The starting design is an 89-residue minibinder against a bacterial methylated-DNA--[protein]-cysteine S-methyltransferase, a DNA repair protein.

Target: MPEPYHLFDTAIGACGVAWSADGLTRLQLPEADRAATERRLRARQHGAAPADPSPQMKQAIGDIQSYLSGERIDFSAVALDLQRASPFDRKVYEAARHIPWGETTSYGELARRAGCPGEAREVGQALSRNPVAIIIPCHRILAKGGKLGGFSAYGGTLTKEQLLALEGVDLQGDAPLLPGLLPVRERRR

Starting design: SIEKIVGFLERQLRFLNLASNVQKYKYRETIKKMKANAAAAGGSGAEMQRLKDKKAEYKAITKLVATAQKIVIPILAIAQAEWAKVKAQ

Predicted structure:
Amino acid sequence: MPEPYHLFDTAIGACGVAWSADGLTRLQLPEADRAATERRLRARQHGAAPADPSPQMKQAIGDIQSYLSGERIDFSAVALDLQRASPFDRKVYEAARHIPWGETTSYGELARRAGCPGEAREVGQALSRNPVAIIIPCHRILAKGGKLGGFSAYGGTLTKEQLLALEGVDLQGDAPLLPGLLPVRERRR
Amino acid sequence: SIEKIVGFLERQLRFLNLASNVQKYKYRETIKKMKANAAAAGGSGAEMQRLKDKKAEYKAITKLVATAQKIVIPILAIAQAEWAKVKAQ
């Protein structure tokens, strides 16, 4: 049976979601345009058909739209279907889902939390395969010294830095010229 | 250093672009709801004034972002040219 998917508009462009009976299977961040986003989403599906979202999926879509408008959203309760991910990747994704909005951690610390200490490189590879961007918050994992590391999210035009900016995280400590247009950045004492 | 100045200005432009897109989306959604409410209420004067005020608010934000961009872009170009000279040494 084809896997259902749905495209929707957000502040950063058209996104897409795919799902199964058990939950979300993919979140596609914007590509160059709506058609490119749809092509990339479909290319990663095993048989794909557009469908109207269920009430649960409508709620998830609305929350994604709100998050991409700068709102603080907790995605920890959203059902994901990760059956196609390896056991290692699932451990990494489940650990990553505990990183709160507006907080970051390192690949090494995430490896430790996932029960695979010393495997920071393998953790990075698992995050590059992340099927459900934002909800599995790979953008919240940083390289040593608080650096971005590689950008390997599913969107071609969106950067890790931009997602962190929506969460009020500034890796360089710069005050923005027009700070009231996005969430106020929180600096730990 | 000139490199840090270039980096700062580039990040400011990326922030302005993101903020502009976020504000455009938020105001578009808000205005859409306000238009539907005004239509349901028969176009009352108070609701039409609220809609007019919200559109003016968005225009002001758009002008503010555009003004900031007009200031930053040429300064960045100068800083980038200076950095290129330093790197060639």

The binder's first helix makes most of the contacts. At one end, F8, R11, Q12 and R14 meet the target's E161 and its loop from Q172 to L177. In the middle, L16, L18, A19, V22 and Q23 lie against a leucine-rich surface that includes the target's L166, L178, L181 and L182. Farther along, Y25 rests on the target's T10 and A11, and K26 on its S69. The second helix brings L64 and A68 against the target's L178. All structures and binding outcomes here come from computation, not experiment.

## Trial 1: L18A

The binder's L18 packs against the target's Q162, L166 and L182. With alanine in its place, predicted binding is much weaker, and the mutation is dropped. The model no longer places the binder with confidence, so new contacts cannot be read. A methyl group probably leaves empty the space that leucine fills between the target's helix and loop.

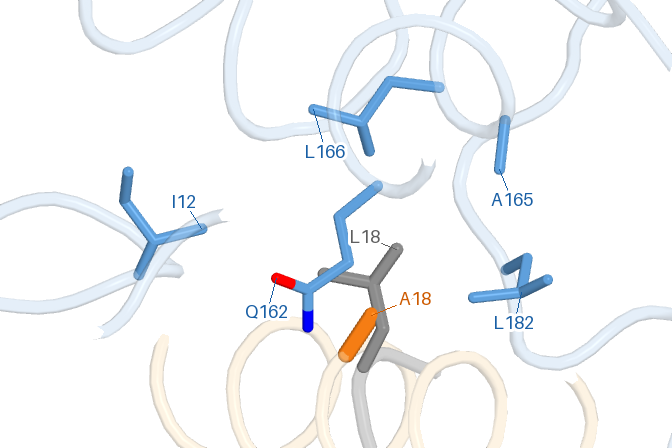
L18A near the target's Q162, L166 and L182, with the old side chain in gray, the new one in orange and target residues in blue. In every panel, a dashed line is a polar contact in that particular model; some don't hold up in repeat predictions, and the text doesn't count them.

## Trial 2: Y25K

Y25K puts a flexible, charged side chain where an aromatic ring lies on the target's T10 and A11. The variant is predicted to bind far more weakly, so the starting design stays. Again no reliable pose emerges. This small, uncharged patch likely needs a broad, flat partner, which lysine cannot provide.

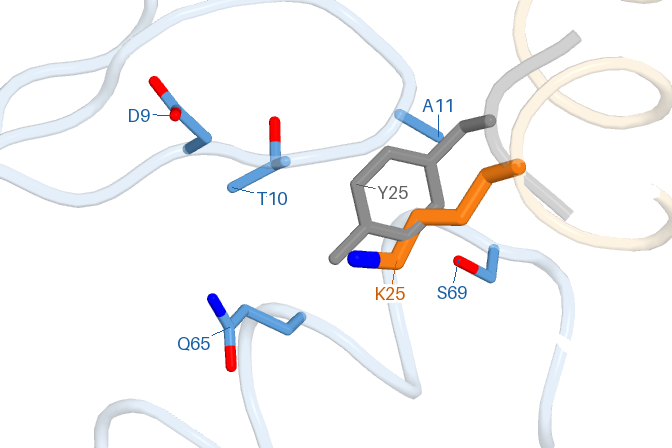
Y25K beside the target's D9, T10 and A11.

## Trial 3: R11I

The binder's R11 lies against the target's Q172 and forms a salt bridge with D174. Changing it to isoleucine is expected to hurt, and arginine is retained. I11 only grazes the target's E161, Q172 and D174. It seems to lack both the reach and the positive charge for this acidic region.

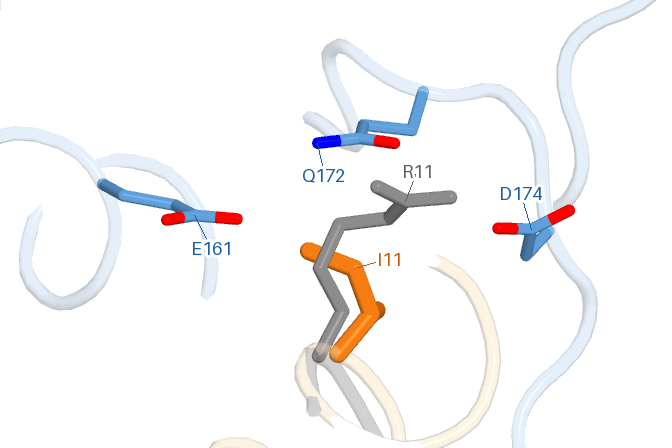
R11I with the target's E161, Q172 and D174.

## Trial 4: Y25W

Y25W enlarges the ring that rests on the target's T10 and A11. It is predicted to strengthen binding and becomes the best design so far. W25 keeps both contacts and reaches the target's D9 and Q65, while the binder's K26 comes off S69. Together with the lysine result, this suggests that the patch rewards aromatic surface, of which tryptophan offers more.

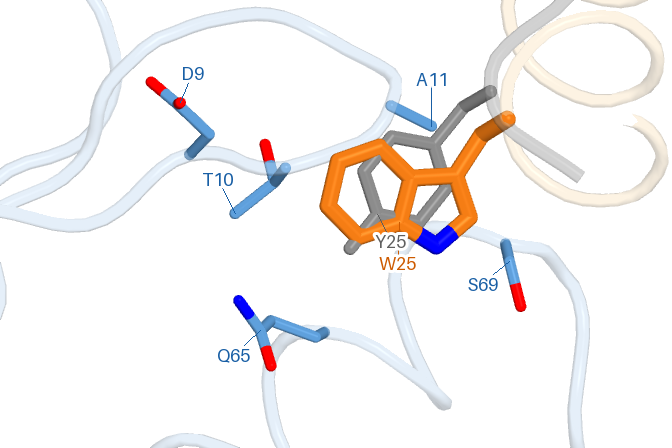
Y25W among the target's D9, T10, A11 and Q65.

## Trial 5: Q12D

The binder's Q12 hydrogen-bonds to the backbone of the target's A175 and L177 and packs against P176 and L177. With aspartate there, the binder is predicted to bind more weakly than the best design so far, and Q12 stays.

D12 keeps only the packing on L177. The binder's F8 also leaves the target's D174, and L64 and A68 leave L178. A few contacts appear, including a salt bridge from R11 to the target's D170, but apparently do not compensate. Aspartate is shorter than glutamine and has no amide to donate hydrogen bonds, which probably loosens the hold on this loop.

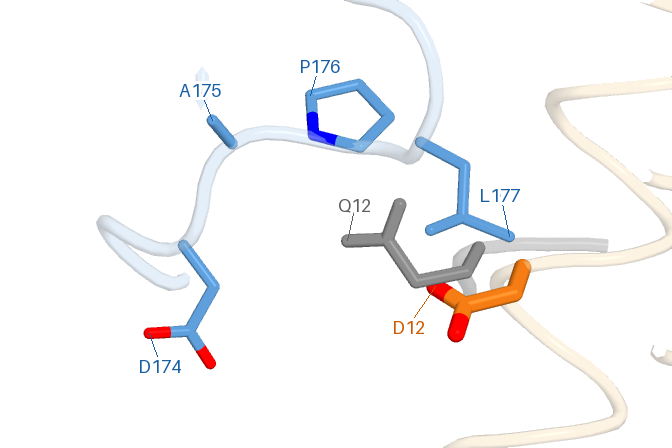
Q12D along the target's loop from D174 to L177.

## Trial 6: F8Y

F8Y adds a hydroxyl to the ring that touches the target's D174. Predicted binding is essentially unchanged, and the mutation is not kept. Y8 makes the same contact, and its hydroxyl appears to find no useful partner.

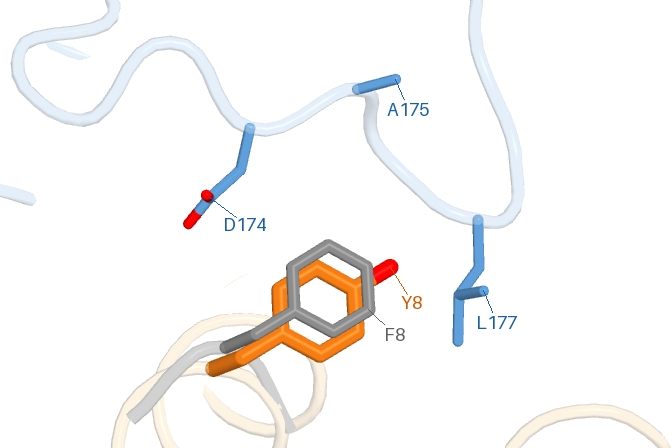
F8Y near the target's D174, A175 and L177.

## Trial 7: F15V

In the best design so far, the binder's F15 sits against the target's P176 and L182. Shrinking it to valine is predicted to be harmless, but brings no gain and is not adopted. V15 only brushes L182, while the binder's Q23 gains packing on the target's L181 and its V65 on L178. Either the ring contributes little or these contacts offset its loss.

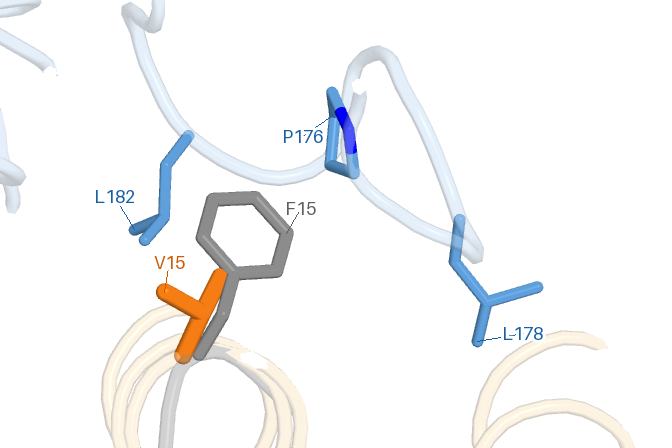
F15V with the target's P176, L178 and L182.

## Trial 8: L64W

On the binder's second helix, L64 touches the target's L178. Tryptophan here is expected neither to help nor to hurt, so leucine remains. W64 meets the same residue and nothing more, suggesting there is room for bulk but no further surface to cover.

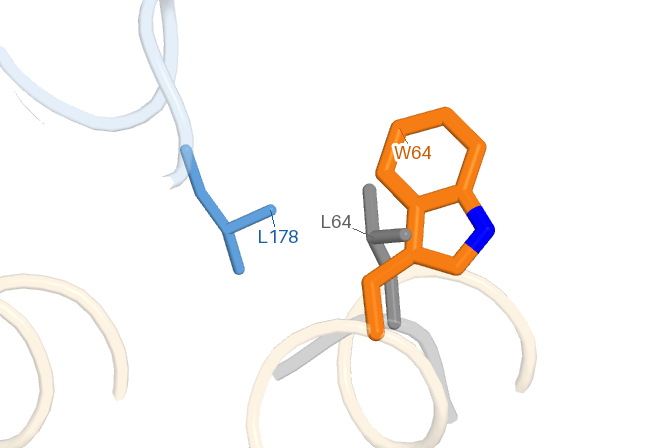
L64W next to the target's L178.

## Trial 9: F8W

F8W places a larger ring at the binder's contact with the target's D174. The variant is predicted to bind about as tightly as the best design so far and is set aside. W8 adds packing on the target's L177. With three aromatic residues faring alike, this position at the edge of the interface seems indifferent to the choice of ring.

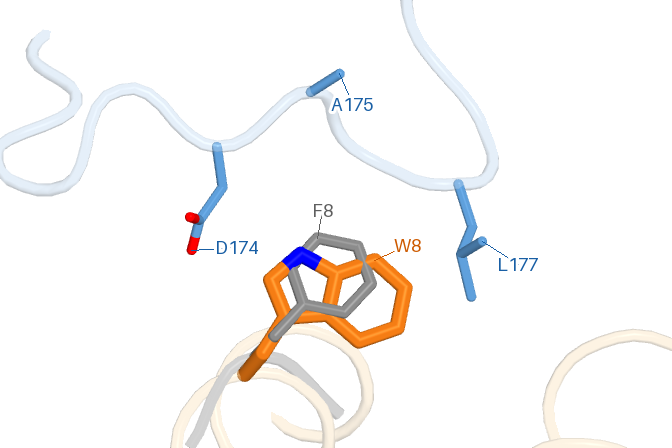
F8W beside the target's D174 and L177.

## Trial 10: F15L

Leucine replaces the binder's F15, which contacts the target's P176 and L182. Predicted binding holds steady, and the mutation is not carried forward. L15 keeps P176 but loses L182, and the binder's Q23 and I61 gain packing on the target's L181. As with valine, the ring appears dispensable.

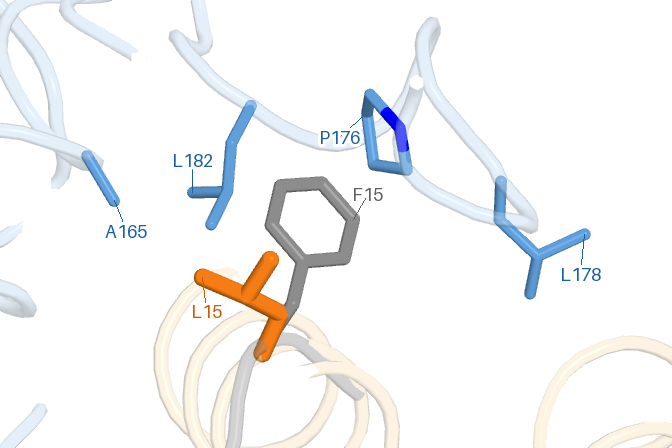
F15L near the target's P176 and L182.

## Trial 11: F15R

F15R brings a long, positive side chain to the same spot against the target's P176 and L182. The binder is predicted to bind more tightly, making Y25W with F15R the best design so far.

R15 preserves both contacts and forms a salt bridge with the target's D170, and the binder's Q23 gains packing on L181. That Q23 contact also appears with valine and leucine, so the salt bridge is the likelier source of the gain. Arginine can lay its hydrocarbon stem on nonpolar residues while its tip reaches an acid.

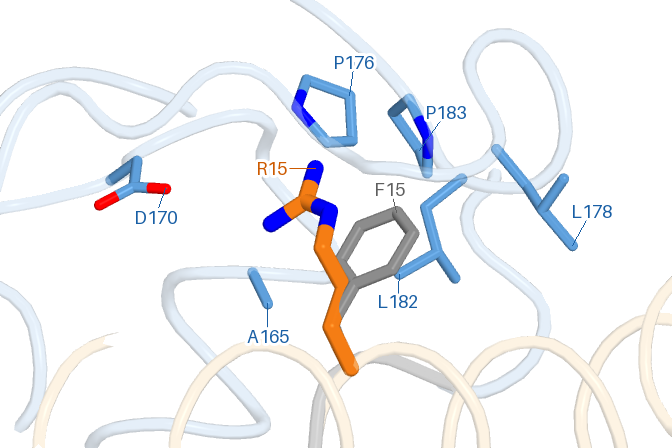
F15R with the target's D170, P176 and L182.

## Trial 12: A19S

The binder's A19 nestles against the target's L181 and L182. Serine is predicted to make no real difference to binding, and alanine stays. S19 keeps only L181, and the binder's L64 loses its contact with the target's L178. Serine is probably small enough to fit, though leucine side chains offer its hydroxyl nothing to bond with.

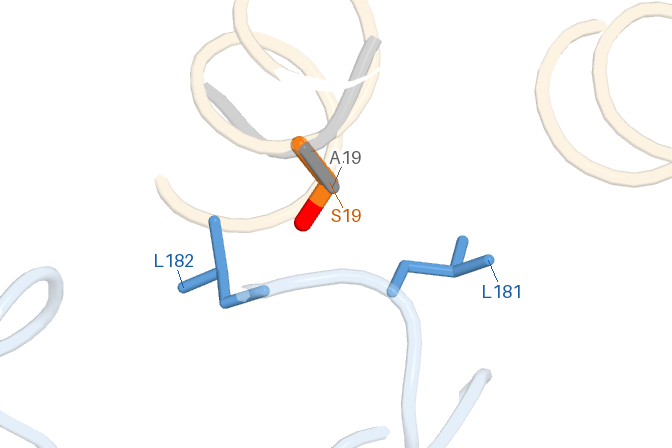
A19S against the target's L181 and L182.

## Trial 13: Q23Y

The binder's Q23 packs against the target's L181 and hydrogen-bonds to its backbone. Tyrosine here is predicted to be helpful, and it joins Y25W and F15R in the best design so far.

Y23 keeps both interactions and extends to the target's V184. The binder's K26 gains a salt bridge with the target's E71 and packing on V184, and Q12 gains packing on P176. Meanwhile R15 comes off P176, and A19 off L181 and L182. The ring plausibly covers more of the nonpolar loop without giving up the hydrogen bond, though the surrounding rearrangement may share the credit.

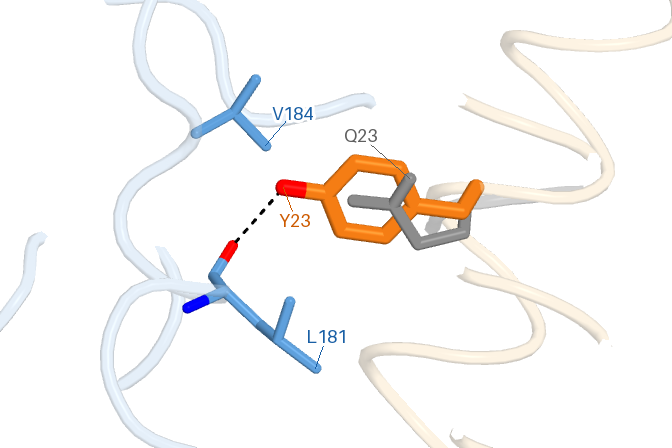
Q23Y beside the target's L181 and V184.

## Trial 14: N21I

The binder's N21 makes only glancing contact with the target's A11. Isoleucine in its place is predicted to weaken binding greatly and is discarded. I21 likewise just skims A11, but the binder as a whole shifts on the target. The local contacts do not explain so large an effect; a branched, nonpolar side chain may not suit the original pose.

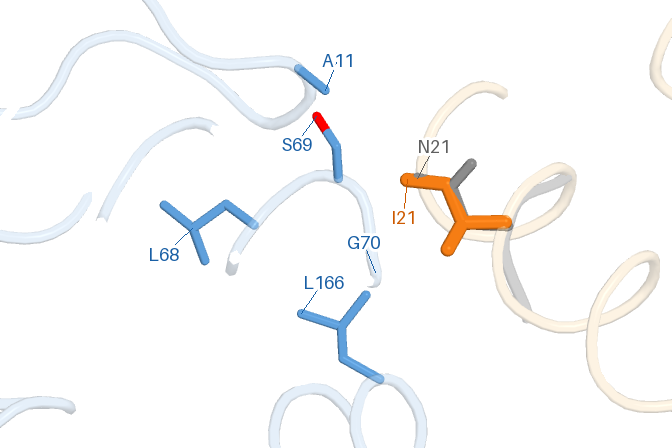
N21I near the target's A11, L68 and S69, with the old binder laid onto the new pose.

## Trial 15: L64A

L64A trims the second-helix leucine that touches the target's L178. Predicted binding is about the same, so the best design so far is unchanged. A64 scarcely reaches L178, and on the target's L181 the binder's A19 regains contact as I61 loses it. Since both larger and smaller side chains are tolerated, position 64 probably contributes little.

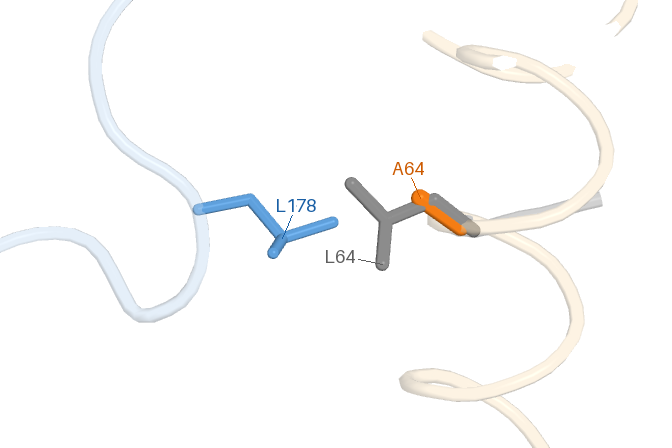
L64A next to the target's L178.

## Trial 16: I61L

The binder's I61, also on the second helix, packs against the target's L181. Its isomer leucine is predicted to be harmless but no better, and is not kept. L61 draws away from L181, while the binder's A19 and V65 pick up that residue and F8 meets the target's L177. These small exchanges seem to cancel out.

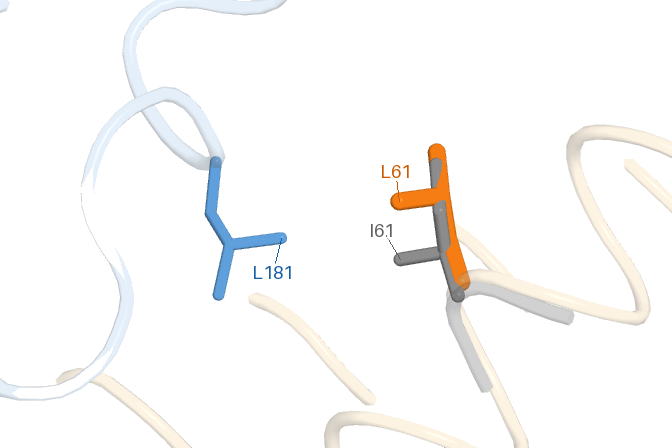
I61L next to the target's L181.

## The final design

The best design overall carries F15R, Q23Y and Y25W. It is predicted to bind much more tightly than the starting design, and its interface is modelled with confidence.

Final design: SIEKIVGFLERQLRRLNLASNVYKWKYRETIKKMKANAAAAGGSGAEMQRLKDKKAEYKAITKLVATAQKIVIPILAIAQAEWAKVKAQ

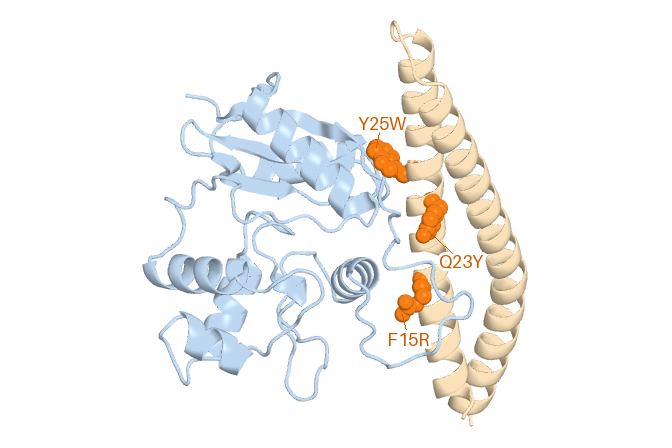
The final complex, with the target in pale blue, the binder in pale orange and the side chains of F15R, Q23Y and Y25W as orange spheres.

## What this target wants

The predictions favor an interface carried by the binder's first helix. Position 18 wants a substantial nonpolar side chain, such as leucine, against the target's Q162, L166 and L182. Position 25 wants a large aromatic ring over the target's D9, T10 and A11, with tryptophan the best of those tried. At position 23, tyrosine combines packing on the target's L181 and V184 with a backbone hydrogen bond.

Toward the acidic end of the site, they favor arginine at 11 for the target's D174, and glutamine at 12 for the backbone of A175 and L177. Arginine is also preferred at 15, although its salt bridge with the target's D170 is not among the final model's contacts, so that explanation remains tentative. The binder's R14 and K26 pair with the target's E161 and E71, but neither is tested by mutation.

Positions 8, 19, 61 and 64 accept the substitutions tried without predicted gain. The changes to avoid are shrinking L18, putting lysine at 25, giving up the charge and reach of R11, replacing Q12 with aspartate, and placing isoleucine at 21, where even a residue with little direct contact appears able to upset the pose.